# Working Around an Arginine: Designing a Binder for a Fungal Cell Wall Protein

One arginine stands out on this target. It sits on a helix, long and positively charged, and the starting binder crowds around it with backbone hydrogen bonds and aromatic rings. The target is a cell wall protein from the fungus Drechmeria coniospora, and the binder is a 65-residue minibinder with three helices. Structures and binding effects alike are computed here, and nothing has been measured.

Target sequence: MRLSNAFVLATTASAAAVSSPALPADDILLAINQSLRLVDSRAAMLVSQVRHGAINNVGTLADSYHELIFSLRGAVRAVDDVWRPLPKDAPMRIVESLRPFQKIPASLRSALKERLDAIAERPGGCQAVDDNNRQLGLDFDRLYWEIASSSSFSAIHETVSSQQKQFETAMRELTDEFSSRCLRRAQASA

Starting binder sequence: MKEFDIFSPDFTLSDFYELLAQNGRGDITLEELVLAFYEFQKDLAKNYPDEYYDMWDGLYRRRRR

Backbone model:
Amino acid sequence: MRLSNAFVLATTASAAAVSSPALPADDILLAINQSLRLVDSRAAMLVSQVRHGAINNVGTLADSYHELIFSLRGAVRAVDDVWRPLPKDAPMRIVESLRPFQKIPASLRSALKERLDAIAERPGGCQAVDDNNRQLGLDFDRLYWEIASSSSFSAIHETVSSQQKQFETAMRELTDEFSSRCLRRAQASA
Amino acid sequence: MKEFDIFSPDFTLSDFYELLAQNGRGDITLEELVLAFYEFQKDLAKNYPDEYYDMWDGLYRRRRR
């Protein structure tokens, strides 16, 4: 099995640990920002897979959704750290890393519209996409909430909460639109 | 002598770094750490799905308004 080295290391580390220093606050901030950039990268990969990938089975598309979901969950765990004081510019650097997220729902919506017929023609395709779109909404919402509710990021509380509401609205609209149209098309094909 | 519960809702990126550092990987770069943590989440979900789901249920219930 090609399990990651991180999994093997985590398993062996429970057996014989030696005390080590924690990550410095500057490194934690950089890791959070890199985690957010990874989310953006996986979102771009999902959009590209929807727009250009072969929809010969639902599993390949679901894999791309899962890659994004796991990147979101990694980011949640990075933000959920108990923090000591962060650098003064940390809140604004987080806002900048979050800004590209605002384009994700429109991009995904556009790609799904282009591939609606192809998805609807696959058994279970509409439901699989709908389930994954709703899960994305939940995981993005959790990430925004973790940042907005953190005492370490109180200075950007309102900005992040506003972005969260805008994102949630856009995701709900694309999810409901796609679900409604996909199921109608699938019924017409039956 | 710090022990980690990798399935705890409280297990964070900093905990993951400390675990790696205790096992001789403290020279890992931040970019590598972020990717390793991402892969770690995928490996847990694949190999220990029941424990992974329980962890995320606990995390989502925590601090919910």

That arginine is the target's R77. Nearby lie two acids, D80 and D81, and a second arginine, R84. Further along are a greasy strip (L23, L30, A31, L38) and F70, which has E67 beside it. Each step below changes the parent, meaning the best design so far, and is judged against it.

## T12D + K42Y

Suppose someone swapped in T12D and K42Y together. Would that be an upgrade for binding? No, a large predicted downgrade, and the parent stays. In the parent, T12, in the loop before helix 1, hydrogen-bonds to the target's D81, while K42 on helix 2 forms a salt bridge with E67 and rests on F70. The model finds no dependable placement for the variant. Both substitutions probably work against the target's acids: D12 brings negative charge towards D81, and Y42 gives up the positive charge that pairs with E67.

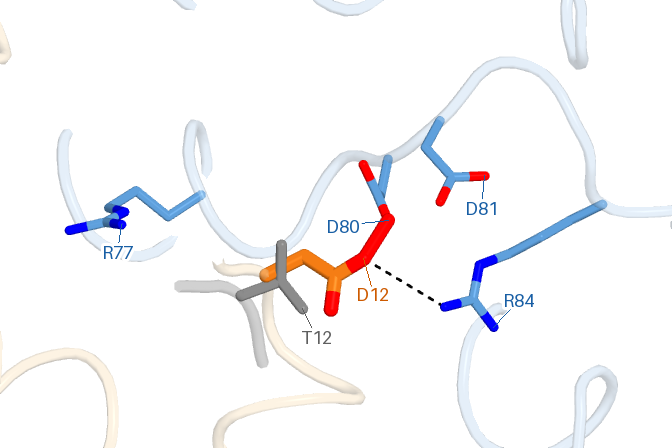
T12D beside the target's R77, D80, D81 and R84, with the old side chain in gray, the new one in orange and the target's residues in blue. In every panel, a dashed line is a polar contact in that particular model; the text counts only contacts that most of the models share.

## L33Y + D43K

How would you classify the effect of L33Y plus D43K on binding: increased, decreased or unchanged? Decreased, by prediction, so the parent is kept. Both positions are on helix 2. L33 packs against the target's L23, but Y33 finds no lasting contact. K43 keeps D43's contact with F7 and adds T11. The binder also shifts in the model. Losing a greasy leucine-to-leucine contact may be part of the cost, though the pair can't be separated.

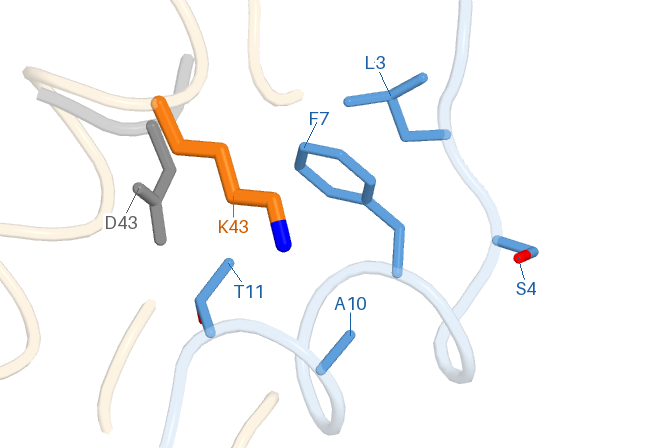
D43K near the target's L3, S4, F7, A10 and T11.

## V34I + L44D

Does the variant with V34I and L44D lose affinity for the target? Yes, a large loss is predicted, and the parent remains. On helix 2, V34 nestles against the target's A31, Q34 and S35, and L44 sits on F7. With both changed, the model can't settle on a binding position. L44D is the more drastic change, since it puts a charged acid where a greasy side chain met an aromatic ring, but V34I could also contribute.

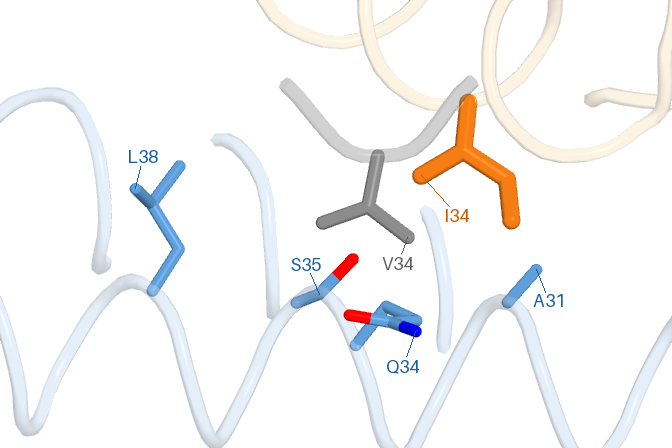
V34I near the target's A31, Q34, S35 and L38.

## F11M

Does F11M, in the loop before helix 1, make the binder stick better to the target? No, it is predicted to bind worse, and the parent stands. The backbone of F11 hydrogen-bonds to R77. M11 only grazes that arginine, and the backbone bond from the neighboring S8 to R77 disappears too. N23 gains a hydrogen bond to the backbone of the target's A10, which evidently doesn't make up for it. The likely cost is a weaker hold on R77.

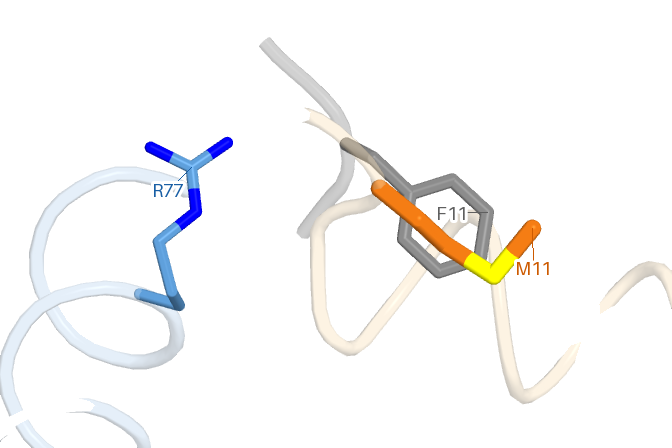
F11M beside the target's R77.

## S8N + L13V

Suppose S8N and L13V went in together. An upgrade for binding? No, a predicted downgrade, and the parent carries on. Position 8, in the loop, keeps its backbone hydrogen bond to R77. Position 13, at the start of helix 1, still packs on A78 and even gains a backbone bond with R77. The binder does shift in its modelled pose, but the local contacts don't explain the result.

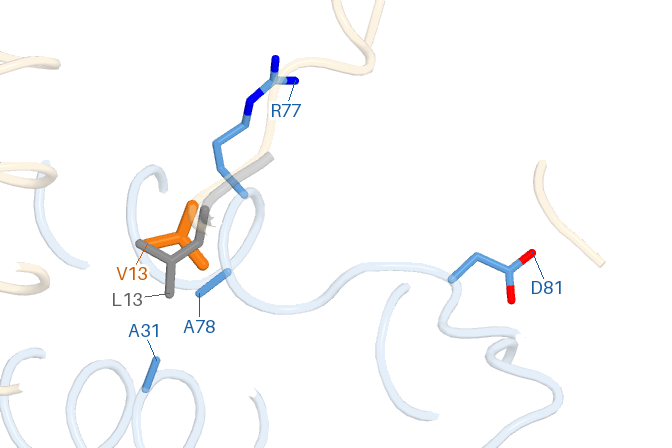
L13V near the target's A31, R77, A78 and D81.

## K46F + L59I

Is the effect of K46F plus L59I on binding increased, decreased or unchanged? Increased, according to the prediction, and this variant becomes the new parent. K46, at the end of helix 2, has no lasting contact, whereas F46 packs on the target's R2. On helix 3, I59 keeps the backbone hydrogen bond to R142 and adds packing on R77. Elsewhere, Y52 gains a hydrogen bond to R73, while R63 loses W145. Added nonpolar contact may help, but neither substitution can claim the gain alone.

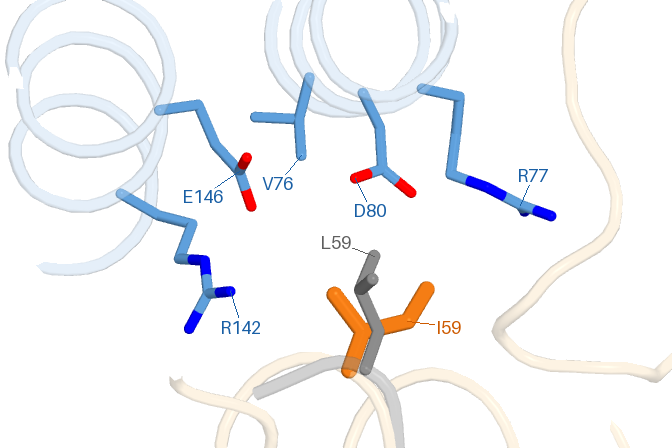
L59I near the target's V76, R77, D80, R142 and E146.

## F37L

Does the F37L variant lose affinity for the target? Yes, by a large predicted margin, so the parent is unchanged. F37 is on helix 2, where its ring packs on G74 and R77. With leucine there, the model no longer gives a trustworthy complex. Leucine is greasy too, but it lacks the flat aromatic face that often sits well against an arginine's charge, which may be what is missed.

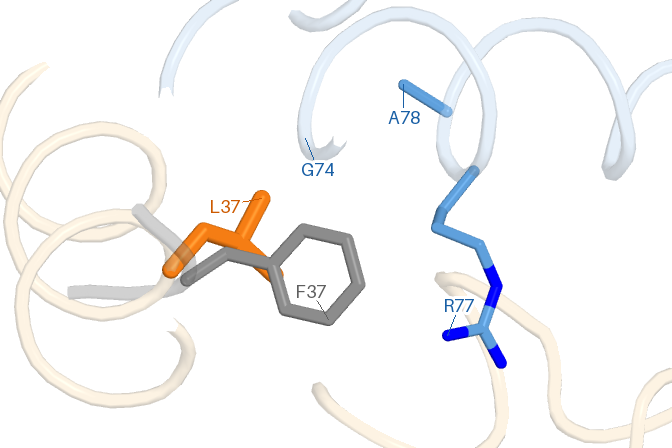
F37L, laid onto the earlier design's pose, near the target's G74, R77 and A78.

## L30I

Would L30I, at the start of helix 2, make the binder stick better? Yes, it is predicted to improve binding, and it becomes the new parent. The binder's L30 packs on the target's D27 and L30. I30 keeps both and adds A31, which the binder's L13 now touches as well. The two side chains are equally greasy and differ only in shape, so a closer fit against the strip is the likely reason.

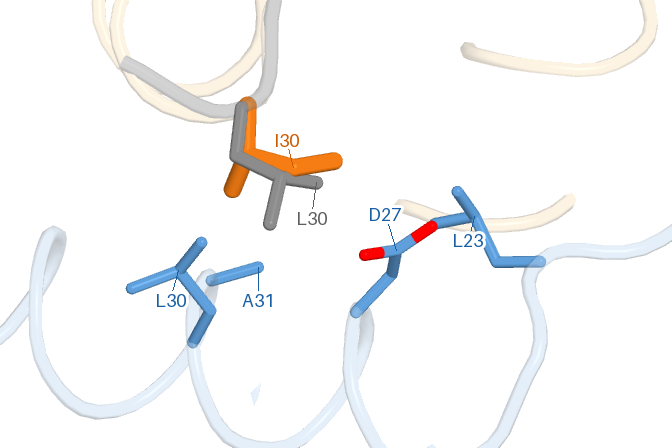
L30I near the target's L23, D27, L30 and A31.

## L35F

Suppose L35F were swapped into helix 2. Would it be an upgrade? No, more of a wash by prediction, and the parent is retained. L35 packs on the target's L38, while F35 leaves it for a glancing touch on R42. D43 gains a hydrogen bond to the backbone of S4, and L13 loses A31. These small gains and losses may simply offset each other.

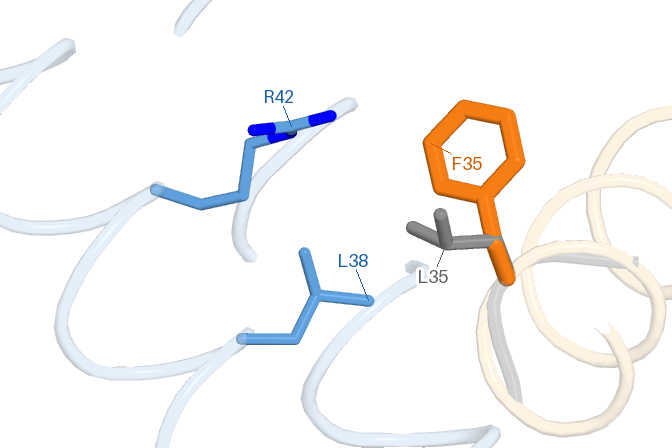
L35F near the target's L38 and R42.

## Y17R + M55Y

Classify the effect of Y17R plus M55Y: increased, decreased or unchanged? Decreased, with a large predicted drop, and the parent stays. On helix 1, R17 still packs on the target's L23, as Y17 does. On helix 3, Y55 brushes R77 much as M55 does. The pose moves, though, and L13, F16 and R25 lose their contacts with A31, A10 and L9. A charged arginine is a poor match for a greasy leucine, which may explain some of the drop. The part played by M55Y is unclear.

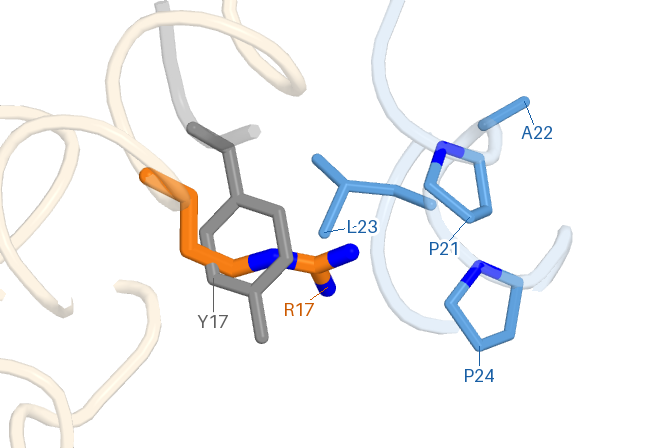
Y17R near the target's P21, A22, L23 and P24.

## F46K + W56F

Does the variant with F46K and W56F lose affinity? Yes, some loss is predicted, and the parent holds. F46 packs on the target's M1 and R2, and K46 drops both. On helix 3, W56 spans R73, V76 and R77, while the smaller F56 no longer reaches V76. Less contact area at both positions is a reasonable explanation, with the shares unknown.

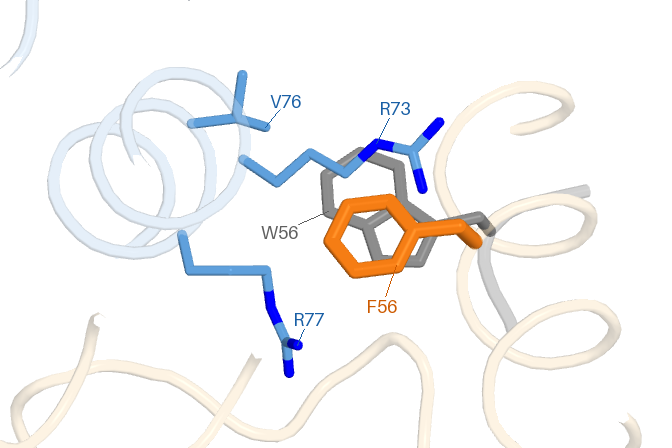
W56F near the target's R73, V76 and R77.

## P9I + Q41N

Do P9I and Q41N make the binder stick better to the target? Yes, binding is predicted to improve, and this is the new parent. In the loop, I9 makes only slight contact, as P9 does. On helix 2, Q41 merely grazes F70, but N41 hydrogen-bonds to R77. I6 also gains a backbone bond to R77, and F11 now packs on it, although I59 lets go of it. A fuller grip on R77 is the likely theme, with credit shared between the two substitutions.

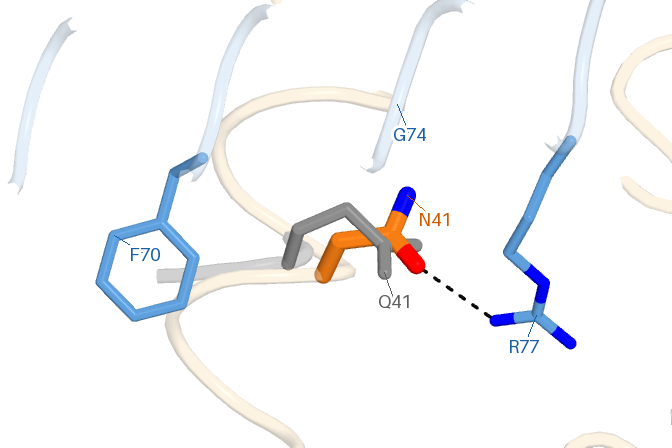
Q41N near the target's F70, G74 and R77.

## N23F

Suppose N23F were placed at the end of helix 1. An upgrade? No, a large predicted downgrade, so the parent remains. N23 only skims the target's T12, so there is little contact to lose. Even so, the model can't place the variant reliably. Phenylalanine is much bulkier and less polar than asparagine, and this spot may not have room for it.

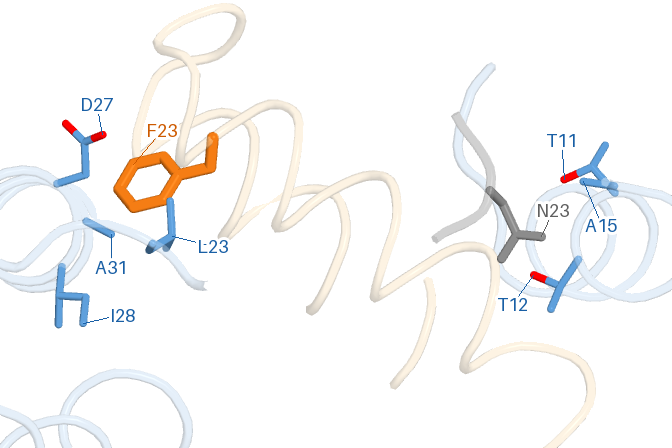
N23F, laid onto the earlier design's pose, near the target's T11, T12, A15, L23, D27, I28 and A31.

## R25K + V34L

Is binding increased, decreased or unchanged by R25K plus V34L? Decreased, and the predicted drop is large; the parent stays. Position 25, in the loop after helix 1, has no lasting contact before or after. L34 touches the same A31, Q34 and S35 as V34. The losses are elsewhere: I6's backbone bond to R77, T12's packing on D80 and L13's on A31. Leucine's extra bulk at 34 might disturb the fit, but the contacts at the changed positions don't show it.

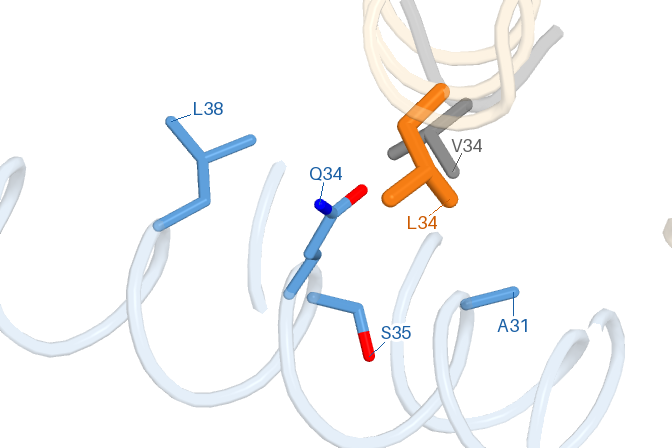
V34L near the target's A31, Q34, S35 and L38.

## E18F

Does the E18F variant lose affinity for the target? Yes, a loss is predicted, and the parent is kept. On helix 1, E18 packs on A22 and forms a salt bridge with R84. F18 has no charge to offer R84 and packs on S20 instead. The pose shifts, and I6 and F11 lose their contacts with R77. The missing negative charge is the simplest explanation.

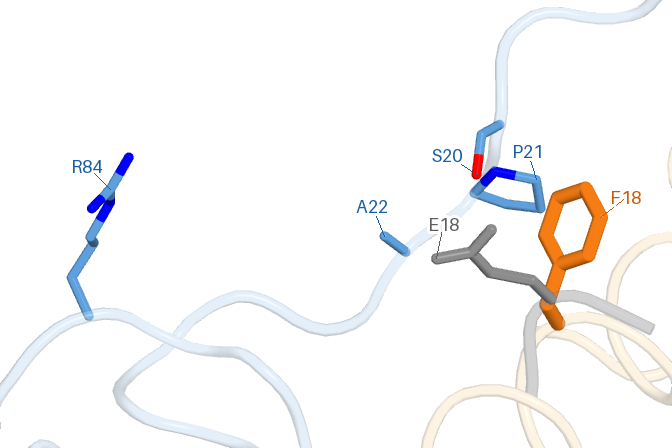
E18F near the target's S20, P21, A22 and R84.

## L20A + F37Y

Would L20A plus F37Y make the binder stick better? No, it is predicted to bind worse, and the parent stands. Position 20, on helix 1, has no lasting target contact either way. Y37 looks better locally, adding G74 and a hydrogen bond to R77. Yet I6 and F11 lose their own contacts with R77, and T12 leaves D80. The new bond may come at the expense of others to the same arginine.

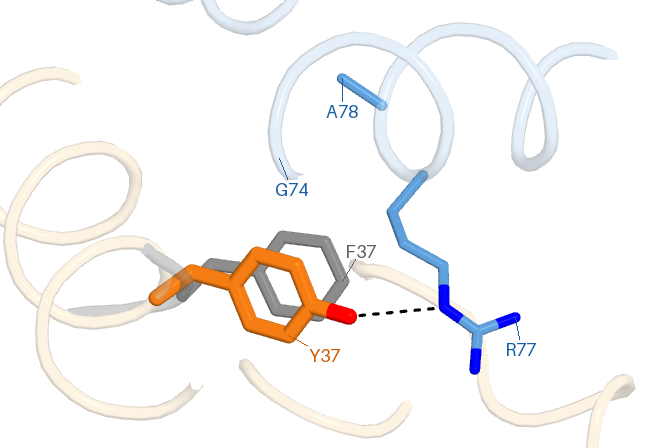
F37Y near the target's G74, R77 and A78.

## A45G

Suppose A45G were swapped in near the end of helix 2. Would that be an upgrade? No, a large predicted downgrade, and the parent stays. A45 packs on the target's F70, which G45 hardly reaches. Farther off, D15 loses its salt bridge with R84 and I59 its backbone bond to R142. Glycine has no side chain and tends to loosen helices, which could explain why one small change costs so much.

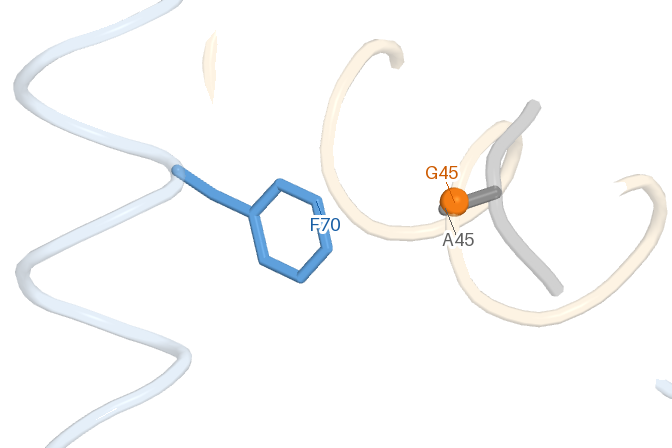
A45G beside the target's F70.

## E18Y + V34H

How does E18Y plus V34H affect binding: increased, decreased or unchanged? Decreased, again with a large predicted drop, so the parent is final. Y18 gives up the salt bridge with R84 and moves to S20. H34 gains a hydrogen bond to the target's Q34 and touches L38, but leaves A31 and S35. Losing charge at 18 and greasy packing at 34 would both be expected to hurt.

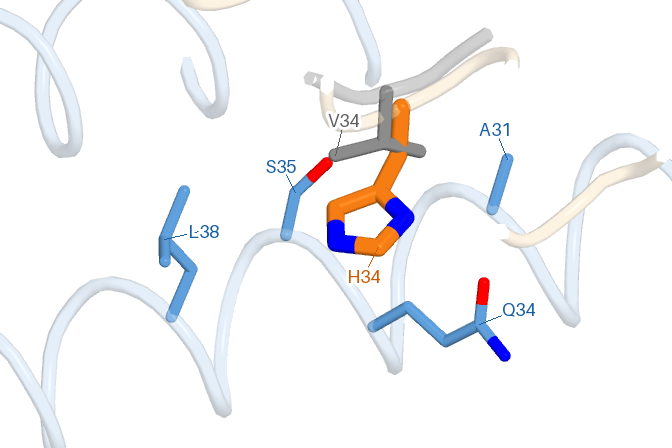
V34H near the target's A31, Q34, S35 and L38.

The best design therefore carries P9I, L30I, Q41N, K46F and L59I, and is predicted to bind far better than the start.

Final binder sequence: MKEFDIFSIDFTLSDFYELLAQNGRGDITIEELVLAFYEFNKDLAFNYPDEYYDMWDGIYRRRRR

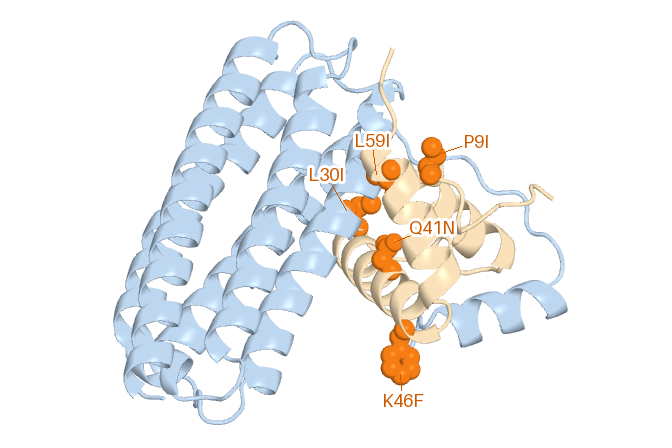
The whole final complex, with the target in pale blue, the binder in pale orange and the side chains that differ from the start as orange spheres.

## What this target wants from a binder

The predictions favor surrounding R77. Backbone hydrogen bonds from the loop at I6, S8 and F11 do much of this, helped by aromatic rings at 37 and 56 and a small polar N41. Phenylalanine is the best option tried at both 11 and 37.

Charge should oppose charge. E18 suits R84, and both variants that remove it fare worse, one of them with no other change. K42 suits E67, and a neutral T12 suits D81, though those two were only tested together.

Against the greasy strip, the predictions favor isoleucine at 30 and valine at 34. Isoleucine, leucine and histidine at 34 all come out far worse, but always alongside another substitution. Position 35 seems more forgiving. A45 should stay alanine beside F70, and N23 should not become a bulky ring.

The main things to avoid are acids facing D81, charge pressed against greasy residues, and a new local contact that costs the hold on R77.